Shaping a nanobody against the helical surface of YfcL

A methionine near the end of a helix was the most distinctive residue of the binding site on YfcL, a protein from Catenovulum agarivorans. Its flexible, nonpolar side chain lay between two acidic residues, and the same helix carried small glycines among larger hydrophobic neighbours. The binder was a nanobody (VHH) of 122 residues.

Target sequence: MADAQAYLDKIESKLDQLNETCSDDMLFVIGYLRGHIMLSAGYLEMDGQFEIEAINQATEASLNKAIEAGELEEQDQKYVWDLWAELTQL

Starting nanobody sequence: QVQLVESGGGVVQAGGSLRLSCAASGSIYRIDLMAWYRQAPGNVRRLVAAIDAETGKTNYEDSVRGRFTISRDNAENTVSLQMNSLKPEDTAIYYCNVIFKPPGLPGFFFSWGQGTQVTVSS

Computed backbone of the complex, before any changes:
Amino acid sequence: MADAQAYLDKIESKLDQLNETCSDDMLFVIGYLRGHIMLSAGYLEMDGQFEIEAINQATEASLNKAIEAGELEEQDQKYVWDLWAELTQL
Amino acid sequence: QVQLVESGGGVVQAGGSLRLSCAASGSIYRIDLMAWYRQAPGNVRRLVAAIDAETGKTNYEDSVRGRFTISRDNAENTVSLQMNSLKPEDTAIYYCNVIFKPPGLPGFFFSWGQGTQVTVSS
Repeated sequence: MADAQAYLDKIESKLDQLNETCSDDMLFVIGYLRGHIMLSAGYLEMDGQFEIEAINQATEASLNKAIEAGELEEQDQKYVWDLWAELTQL
Repeated sequence: QVQLVESGGGVVQAGGSLRLSCAASGSIYRIDLMAWYRQAPGNVRRLVAAIDAETGKTNYEDSVRGRFTISRDNAENTVSLQMNSLKPEDTAIYYCNVIFKPPGLPGFFFSWGQGTQVTVSS
């Protein structure tokens, strides 16, 4: 995994593709996950730790904290984690 | 919806200075990160400078460190990039990026500006 920006570009492209064909429920899930990814990557870039593994770990930590705080219903939690699993295999 | 408007681009001689500005407007509860990216022809968009809106912590691409200064005005939701000692290699379209939280919604959103051209002639 050589280039974290290329990795994020692939994720963004996949999310954009999914936005075109998804249900209304998935529009929320896509946007929610996109926000967590981009914020986590942004802070890592600021800290000089802009690498794929770090982005994935920070994103998972960010999601776990938000879910623990009660931000998502169980159905949306499942959708978010399923989508995240798909994105990390790009 | 949040709109970003960049200004301050243009054509300048090598060694000169420009100041870019980006004003965010719309439904914003809190801005988390503000940044400037640039894209030269045939290249991907890359970070130039970023600032944490809460702490003021900054980071810069190595090639601009010491020449460019990012700053923010939280009262006006504005981020600026002072560009000094400009070089032909700084020629690019510069994009403002903001990561923010809108009122009453979970999660984070982000927006890109339209881009402003900076051209540095030798």

Residues are numbered sequentially along each chain, not by an antibody scheme. All structures and binding effects described here were computed, and none was measured in a laboratory.

In the starting complex, the binder's CDR2 residues Ala50, Asp52, Lys57 and Asn59 surrounded that methionine, target Met46. Binder Leu33, in CDR1, lay against target Leu39, Gly42 and Tyr43. In CDR3, Ile99, Phe108 and Phe110 covered the target helix from Arg34 to Leu39, while binder Pro106 reached target Phe28, Tyr32 and Glu71. Binder Tyr37 formed a hydrogen bond with target Glu45, and binder Arg46 and Lys57 made salt bridges with target Asp3 and Asp47, respectively. Each candidate was made from the best design so far, the incumbent, and compared with it.

1. With T58I and L105R, predicted binding went up. Binder position 58, in CDR2, only grazed target Met46 as either threonine or isoleucine, and position 105, in CDR3, had no lasting contact before or after. Elsewhere the binder lost some packing against target Met38, Leu39 and Met46. The contacts therefore did not explain the gain, and neither substitution could be credited alone. This candidate became the incumbent.

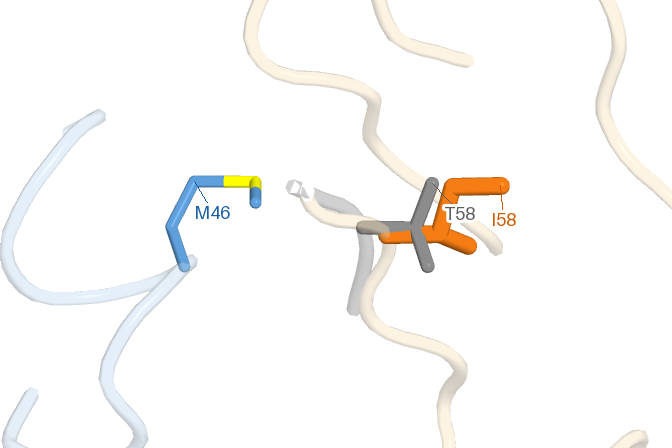
T58I beside target Met46, with the old side chain in gray, the new one in orange and target residues in blue. These views use one predicted model apiece and draw its polar contacts as dashes; the text goes by what most predictions agree on, which may be fewer bonds.

2. For binding to the target, the combination of L33T, P106S, F108Y and F110Y was predicted to be very harmful. No reliable complex emerged, so new contacts could not be read. Binder Leu33 had rested against target Gly42, Tyr43 and Met46, Pro106 against target Phe28 and Tyr32, and the two phenylalanines along the target helix between Arg34 and Leu39. Making all of these more polar at once probably weakened a largely hydrophobic interface. The incumbent was retained.

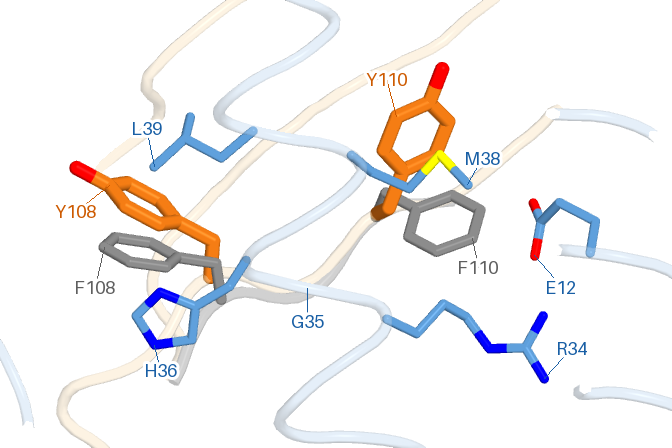
F110Y and F108Y laid onto the earlier design's pose, near target Arg34, Gly35, Met38 and Leu39.

3. Modelling of T55D with F110S indicated impaired binding. Binder position 55, in CDR2, stayed clear of the target. At position 110, serine kept the contact with target Met38 but lacked the ring's reach to Arg34. Target Tyr43 gained hydrogen bonds to binder Asp52 and the backbone of binder Asp32, while parting from binder Leu33. The cost could not be assigned to either substitution, and both were dropped.

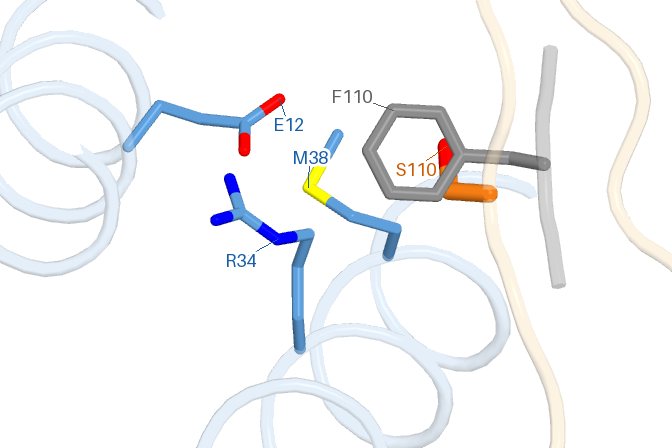
F110S with target Glu12, Arg34 and Met38.

4. With A50L and G107I, the modelled binder held the target less avidly. Leucine at CDR2 position 50 met target Met46 as alanine had, and isoleucine at CDR3 position 107, like glycine, only brushed target Tyr32 and Glu71. Binder Leu33 exchanged target Met46 for Leu39, and binder Ile99 regained target Met38. The added bulk found no new partner and may have crowded CDR2 or restricted a backbone conformation open to glycine. Neither substitution was kept.

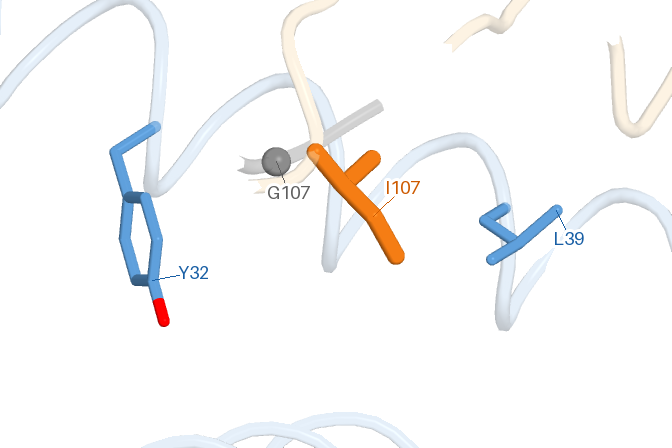
G107I with target Tyr32 and Leu39.

5. There was reason to expect that D32A, M34E, P102L and F110S together made binding stronger. In CDR1, Asp32 had pressed against target Leu39, whereas alanine lightly touched Leu39 and Tyr43. Binder positions 34 and 102 remained out of contact, and Ser110 again kept target Met38 without Arg34. Binder Trp112 gained a hydrogen bond to target Glu12, and binder Asp52 and Ile99 packed against target Met46 and Met38, respectively, although contacts with target Tyr43 and His36 were lost. Removing a charge beside a leucine plausibly helped, but was not tested alone. F110S had also appeared in the weaker candidate 3, so its own effect remained uncertain. All four substitutions entered the new incumbent.

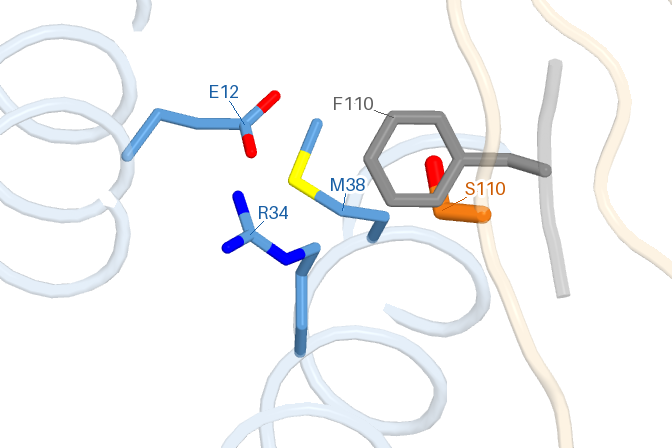
F110S in this candidate, with target Glu12, Arg34 and Met38.

6. With D52P and I99M, predicted binding fell sharply, and the binder could not be placed with confidence. Its Asp52 had flanked target Met46, and its Ile99 had bridged target Met38 and Leu39. Proline could have distorted the CDR2 backbone, and methionine may have fitted less snugly than branched isoleucine, but the two effects could not be separated. The incumbent stood.

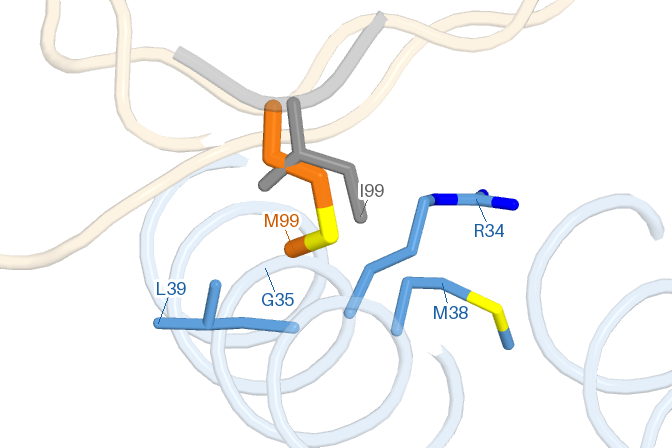
I99M with target Arg34, Gly35, Met38 and Leu39.

7. The pair L33F and F108N was computed to be highly detrimental to binding. Binder Phe33 extended the leucine's contacts with target Leu39 and Gly42 to Tyr43 and Met46, while binder Asn108 kept target Gly35 but lost Leu39. New packing appeared elsewhere against target Gly31, Arg34 and Tyr43, yet the hydrogen bond from binder Tyr37 to target Glu45 disappeared. The broader contact apparently did not repay the loss of that bond and of nonpolar cover over target Leu39. The candidate was set aside.

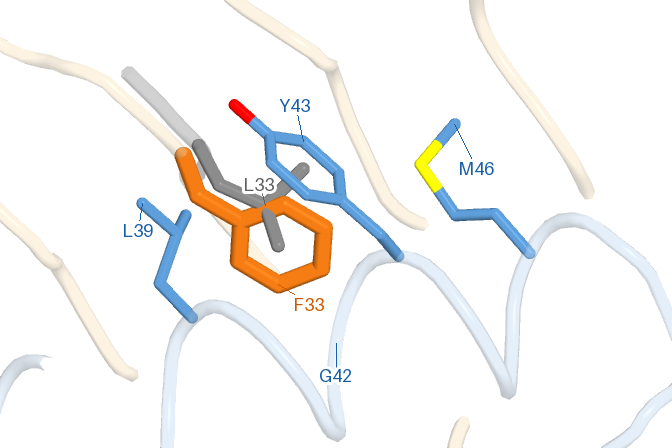
L33F with target Leu39, Gly42, Tyr43 and Met46.

8. The model gave I51S, K57N, I99W and F109L essentially unaltered binding. The pose, however, was different. In CDR2, Ser51 lost a faint contact with target Met46, and Asn57 lost both the lysine's packing there and its salt bridge to target Asp47. In CDR3, Trp99 lay over target Gly35, His36 and Leu39 in place of the Met38 and Leu39 pair, and Leu109 reached target Phe28, whereas the phenylalanine had only skimmed Gly35. New CDR3 packing may have offset the CDR2 losses, but with no net gain the incumbent remained.

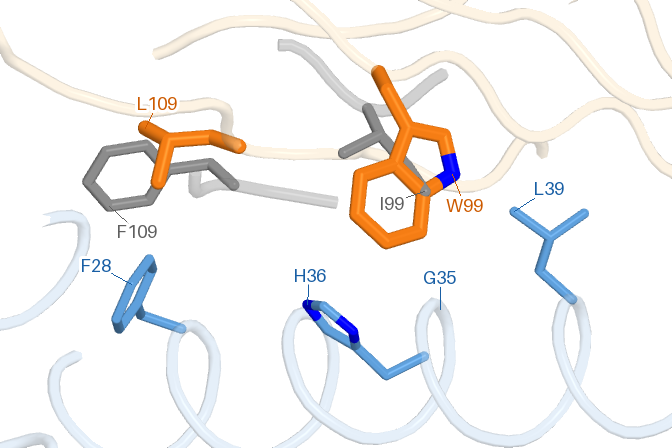
I99W and F109L with target Phe28, Gly35, His36 and Leu39, the old binder laid onto the new pose.

9. With G104K, the binder was expected to bind much as before. Neither glycine nor lysine at this CDR3 position made a persistent contact. A positive charge might seem attractive against an acidic target, but this one found no partner. It was not carried forward.

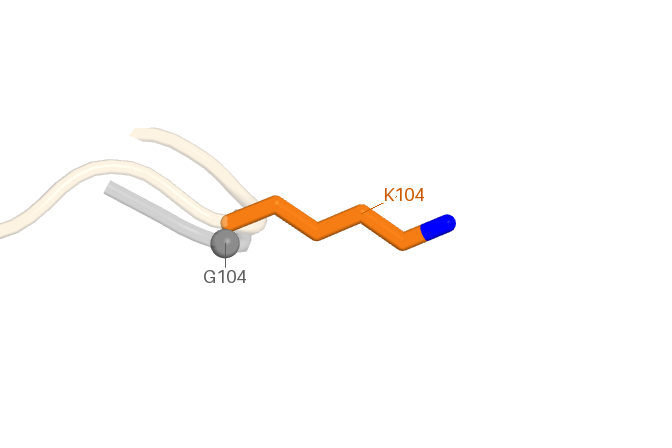
G104K, with no target residue close enough to be drawn.

10. The calculations suggested that A32W made binding neither stronger nor weaker. Tryptophan turned the light touch of binder Ala32 into firm packing against target Leu39, and binder Leu33 regained target Tyr43. This CDR1 position evidently had room for a large ring, but the extra contact brought no predicted advantage. Alanine stayed.

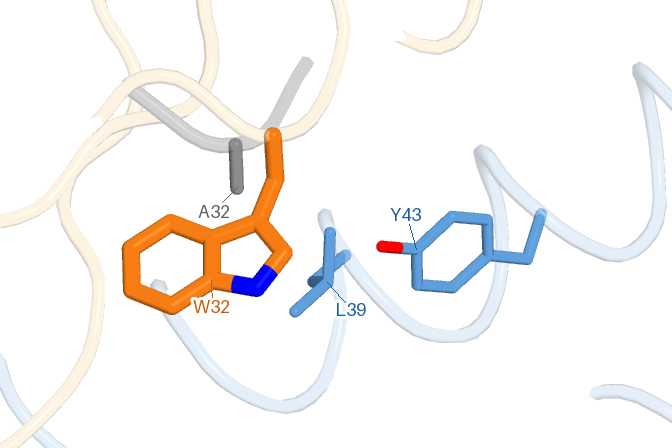
A32W with target Leu39 and Tyr43.

11. With P106K, predicted binding went down. Binder Pro106 had sat against target Phe28 and Glu71. Lysine kept Glu71, without forming a salt bridge, and lost Phe28, while binder Leu33 regained target Tyr43. Proline's compact ring probably suited the aromatic surface and stiffened CDR3 in a way that a flexible, charged chain could not. Proline was retained.

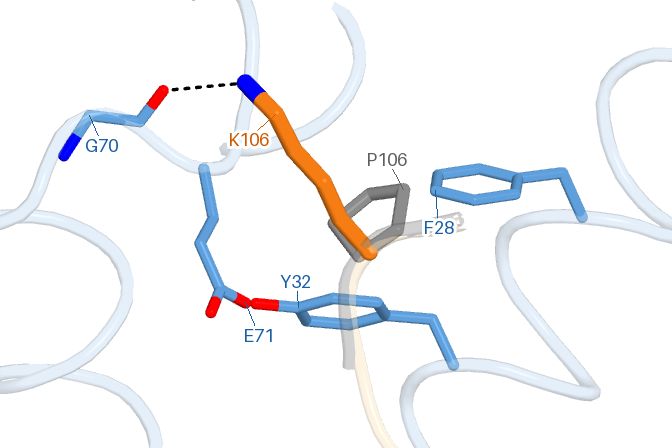
P106K with target Phe28, Tyr32, Gly70 and Glu71.

12. For binding to the target, R105K was predicted to be inconsequential. Binder Arg105 had made glancing contact with target Phe28, which lysine gave up, and binder Trp112 added packing against target Glu12. The charge was conserved and the lost contact was marginal, which fitted the neutral result. Arginine remained.

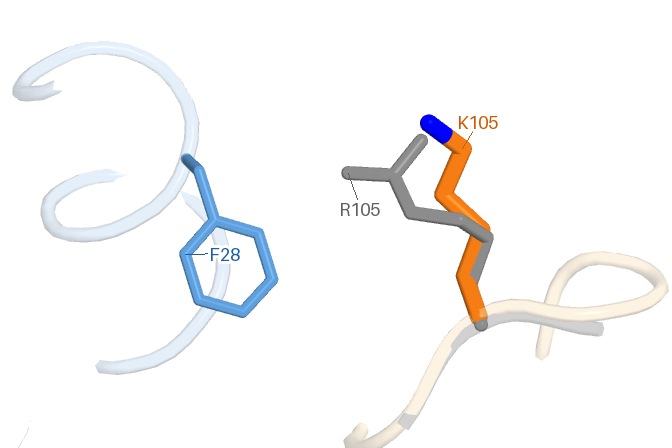
R105K beside target Phe28.

13. Modelling of F108Y showed binding about unchanged. Tyrosine at this CDR3 position covered target Gly35 and Leu39 just as phenylalanine had. Glycine leaves a flat patch on a helix where a ring can lie, and the added hydroxyl seemed neither to help nor to hinder. This substitution alone was thus unlikely to explain the loss in candidate 2. The incumbent kept phenylalanine.

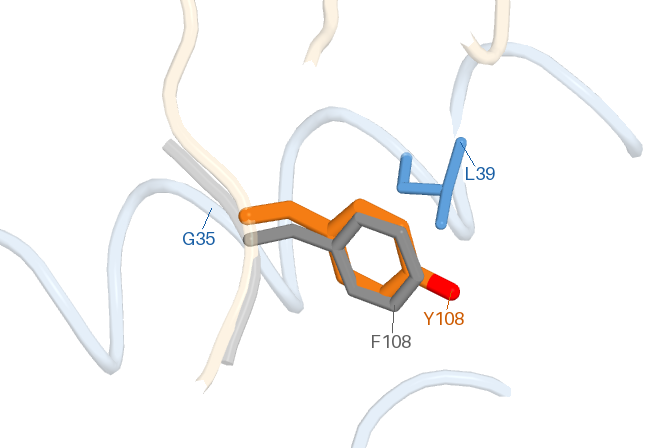
F108Y with target Gly35 and Leu39.

14. With L33Y, the binder was predicted to bind less avidly. Like Phe33 earlier, binder Tyr33 added target Tyr43 and Met46 to Leu39 and Gly42. Binder Ala32 gained packing against target Leu39 and a backbone hydrogen bond to target Tyr43, which binder Asp52 also reached. Once again, however, binder Tyr37 lost its bond to target Glu45. Since both aromatic variants shared this loss, a ring at position 33 probably shifted the binder enough to break the bond. Leucine was kept.

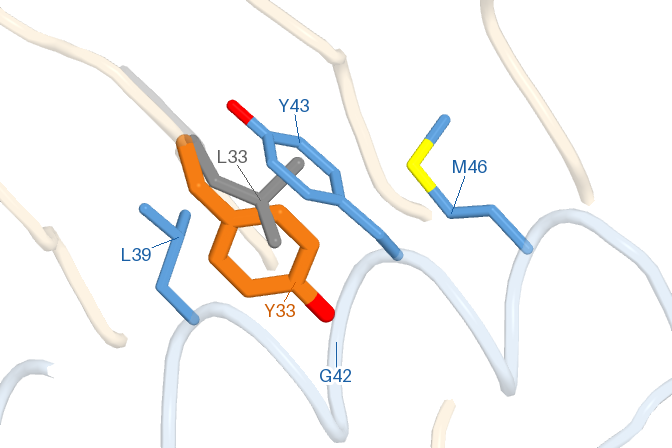
L33Y with target Leu39, Gly42, Tyr43 and Met46.

15. There was reason to expect that I99G, G107T, F108L and S110A made binding far weaker. These CDR3 substitutions left no dependable model of the complex. Glycine removed the side chain that had spanned target Met38 and Leu39, and leucine replaced the ring over target Gly35 and Leu39. Binder Gly107 had only skirted target Tyr32, His36 and Glu71, and binder Ser110 had touched target Met38. Lost central packing was a likely cause, though no single substitution was isolated. The incumbent was unchanged.

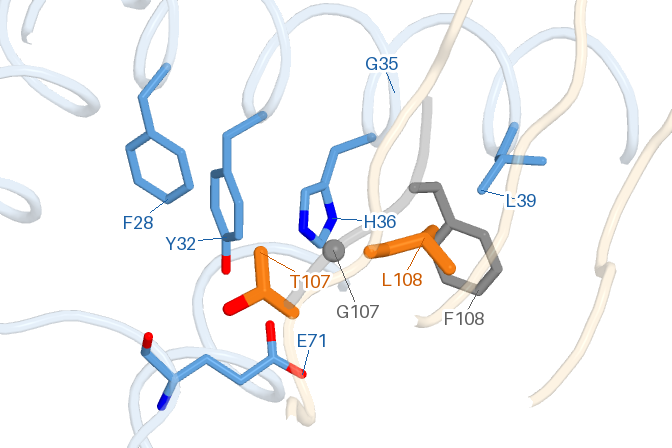
F108L and G107T with target Tyr32, Gly35, His36 and Leu39.

16. With F109M, predicted binding rose. Binder Phe109 had only skimmed target Gly35, and methionine made no regular contact at all. Nearby, however, binder Arg105 now rested against target Phe28. The benefit was probably indirect, with a slimmer, more flexible side chain letting CDR3 settle differently. This candidate became the incumbent.

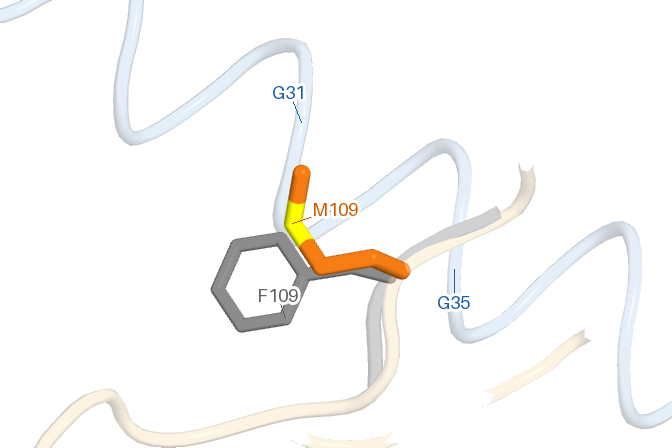
F109M with target Gly31 and Gly35.

17. The combination of D52K, I99N, G107S and F108L was computed to harm binding severely. Binder Lys52 kept target Met46, added Tyr43 and formed a salt bridge with Asp47. Binder Asn99 kept target Leu39 but lost Met38, Ser107 only brushed target Glu71, and Leu108 touched target Gly35 and His36 as well as Leu39. Binder Ala32 also gained target Leu39, and the hydrogen bond from binder Asn59 moved from the backbone of target Glu45 to that of Met46. A polar amide against hydrophobic residues may have cost more than the salt bridge returned. None of these substitutions was adopted.

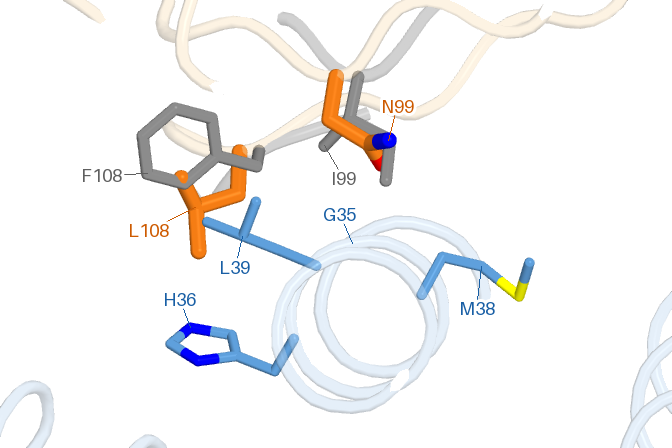
F108L and I99N with target Gly35, His36, Met38 and Leu39.

18. Modelling of L33D, I99V, G107A and F108Y indicated greatly impaired binding, with no well-defined placement of the binder. Aspartate put a charge where binder Leu33 had met target Leu39, Gly42 and Tyr43. Valine shortened the side chain facing target Met38 and Leu39, and alanine replaced the glycine near target Tyr32 and Glu71. F108Y, over target Leu39, had been tolerated alone on the previous incumbent, so suspicion fell on the other three, particularly the aspartate. The incumbent was retained.

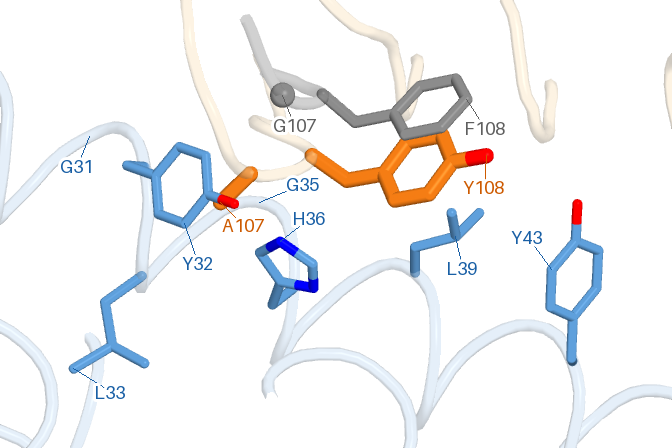
F108Y and G107A laid onto the earlier design's pose, near target Tyr32, Gly35, His36 and Leu39.

The best design overall was candidate 16, which carried D32A, M34E, T58I, P102L, L105R, F109M and F110S. It was predicted to bind far better than the starting nanobody, and its interface was modelled with confidence.

Final nanobody sequence: QVQLVESGGGVVQAGGSLRLSCAASGSIYRIALEAWYRQAPGNVRRLVAAIDAETGKINYEDSVRGRFTISRDNAENTVSLQMNSLKPEDTAIYYCNVIFKLPGRPGFMSSWGQGTQVTVSS

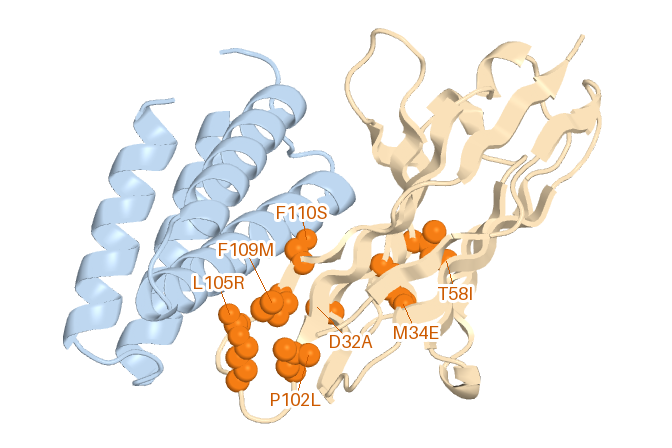
The whole final complex, with the target in pale blue, the binder in pale orange and side chains that differ from the start as orange spheres.

The predictions favored a binder that covered the target helix with nonpolar side chains of the right size. These were Leu33 against target Leu39, Gly42 and Tyr43, Ile99 against target Met38 and Leu39, and phenylalanine or tyrosine at position 108 over target Leu39. Binder Pro106, joined by Arg105, met target Phe28, with methionine preferred to phenylalanine at binder position 109. Target Met46 remained enclosed by binder Ala50, Asp52, Lys57 and Asn59. Around this core, the favored design kept hydrogen bonds from binder Tyr37 and Asn59 to target Glu45 and from binder Trp112 to target Glu12, along with the salt bridges to target Asp3 and Asp47.

The predictions argued against an aromatic ring at binder position 33 and against lysine at 106. Less directly, because they came only in combinations, polar residues at 33, smaller or polar residues at 99, nonaromatic residues at 108 and replacements of Asp52 or Gly107 were also disfavored. Extra contacts or charges did not by themselves raise predicted binding, and the favored changes left the central hydrophobic residues in place while adjusting those around them.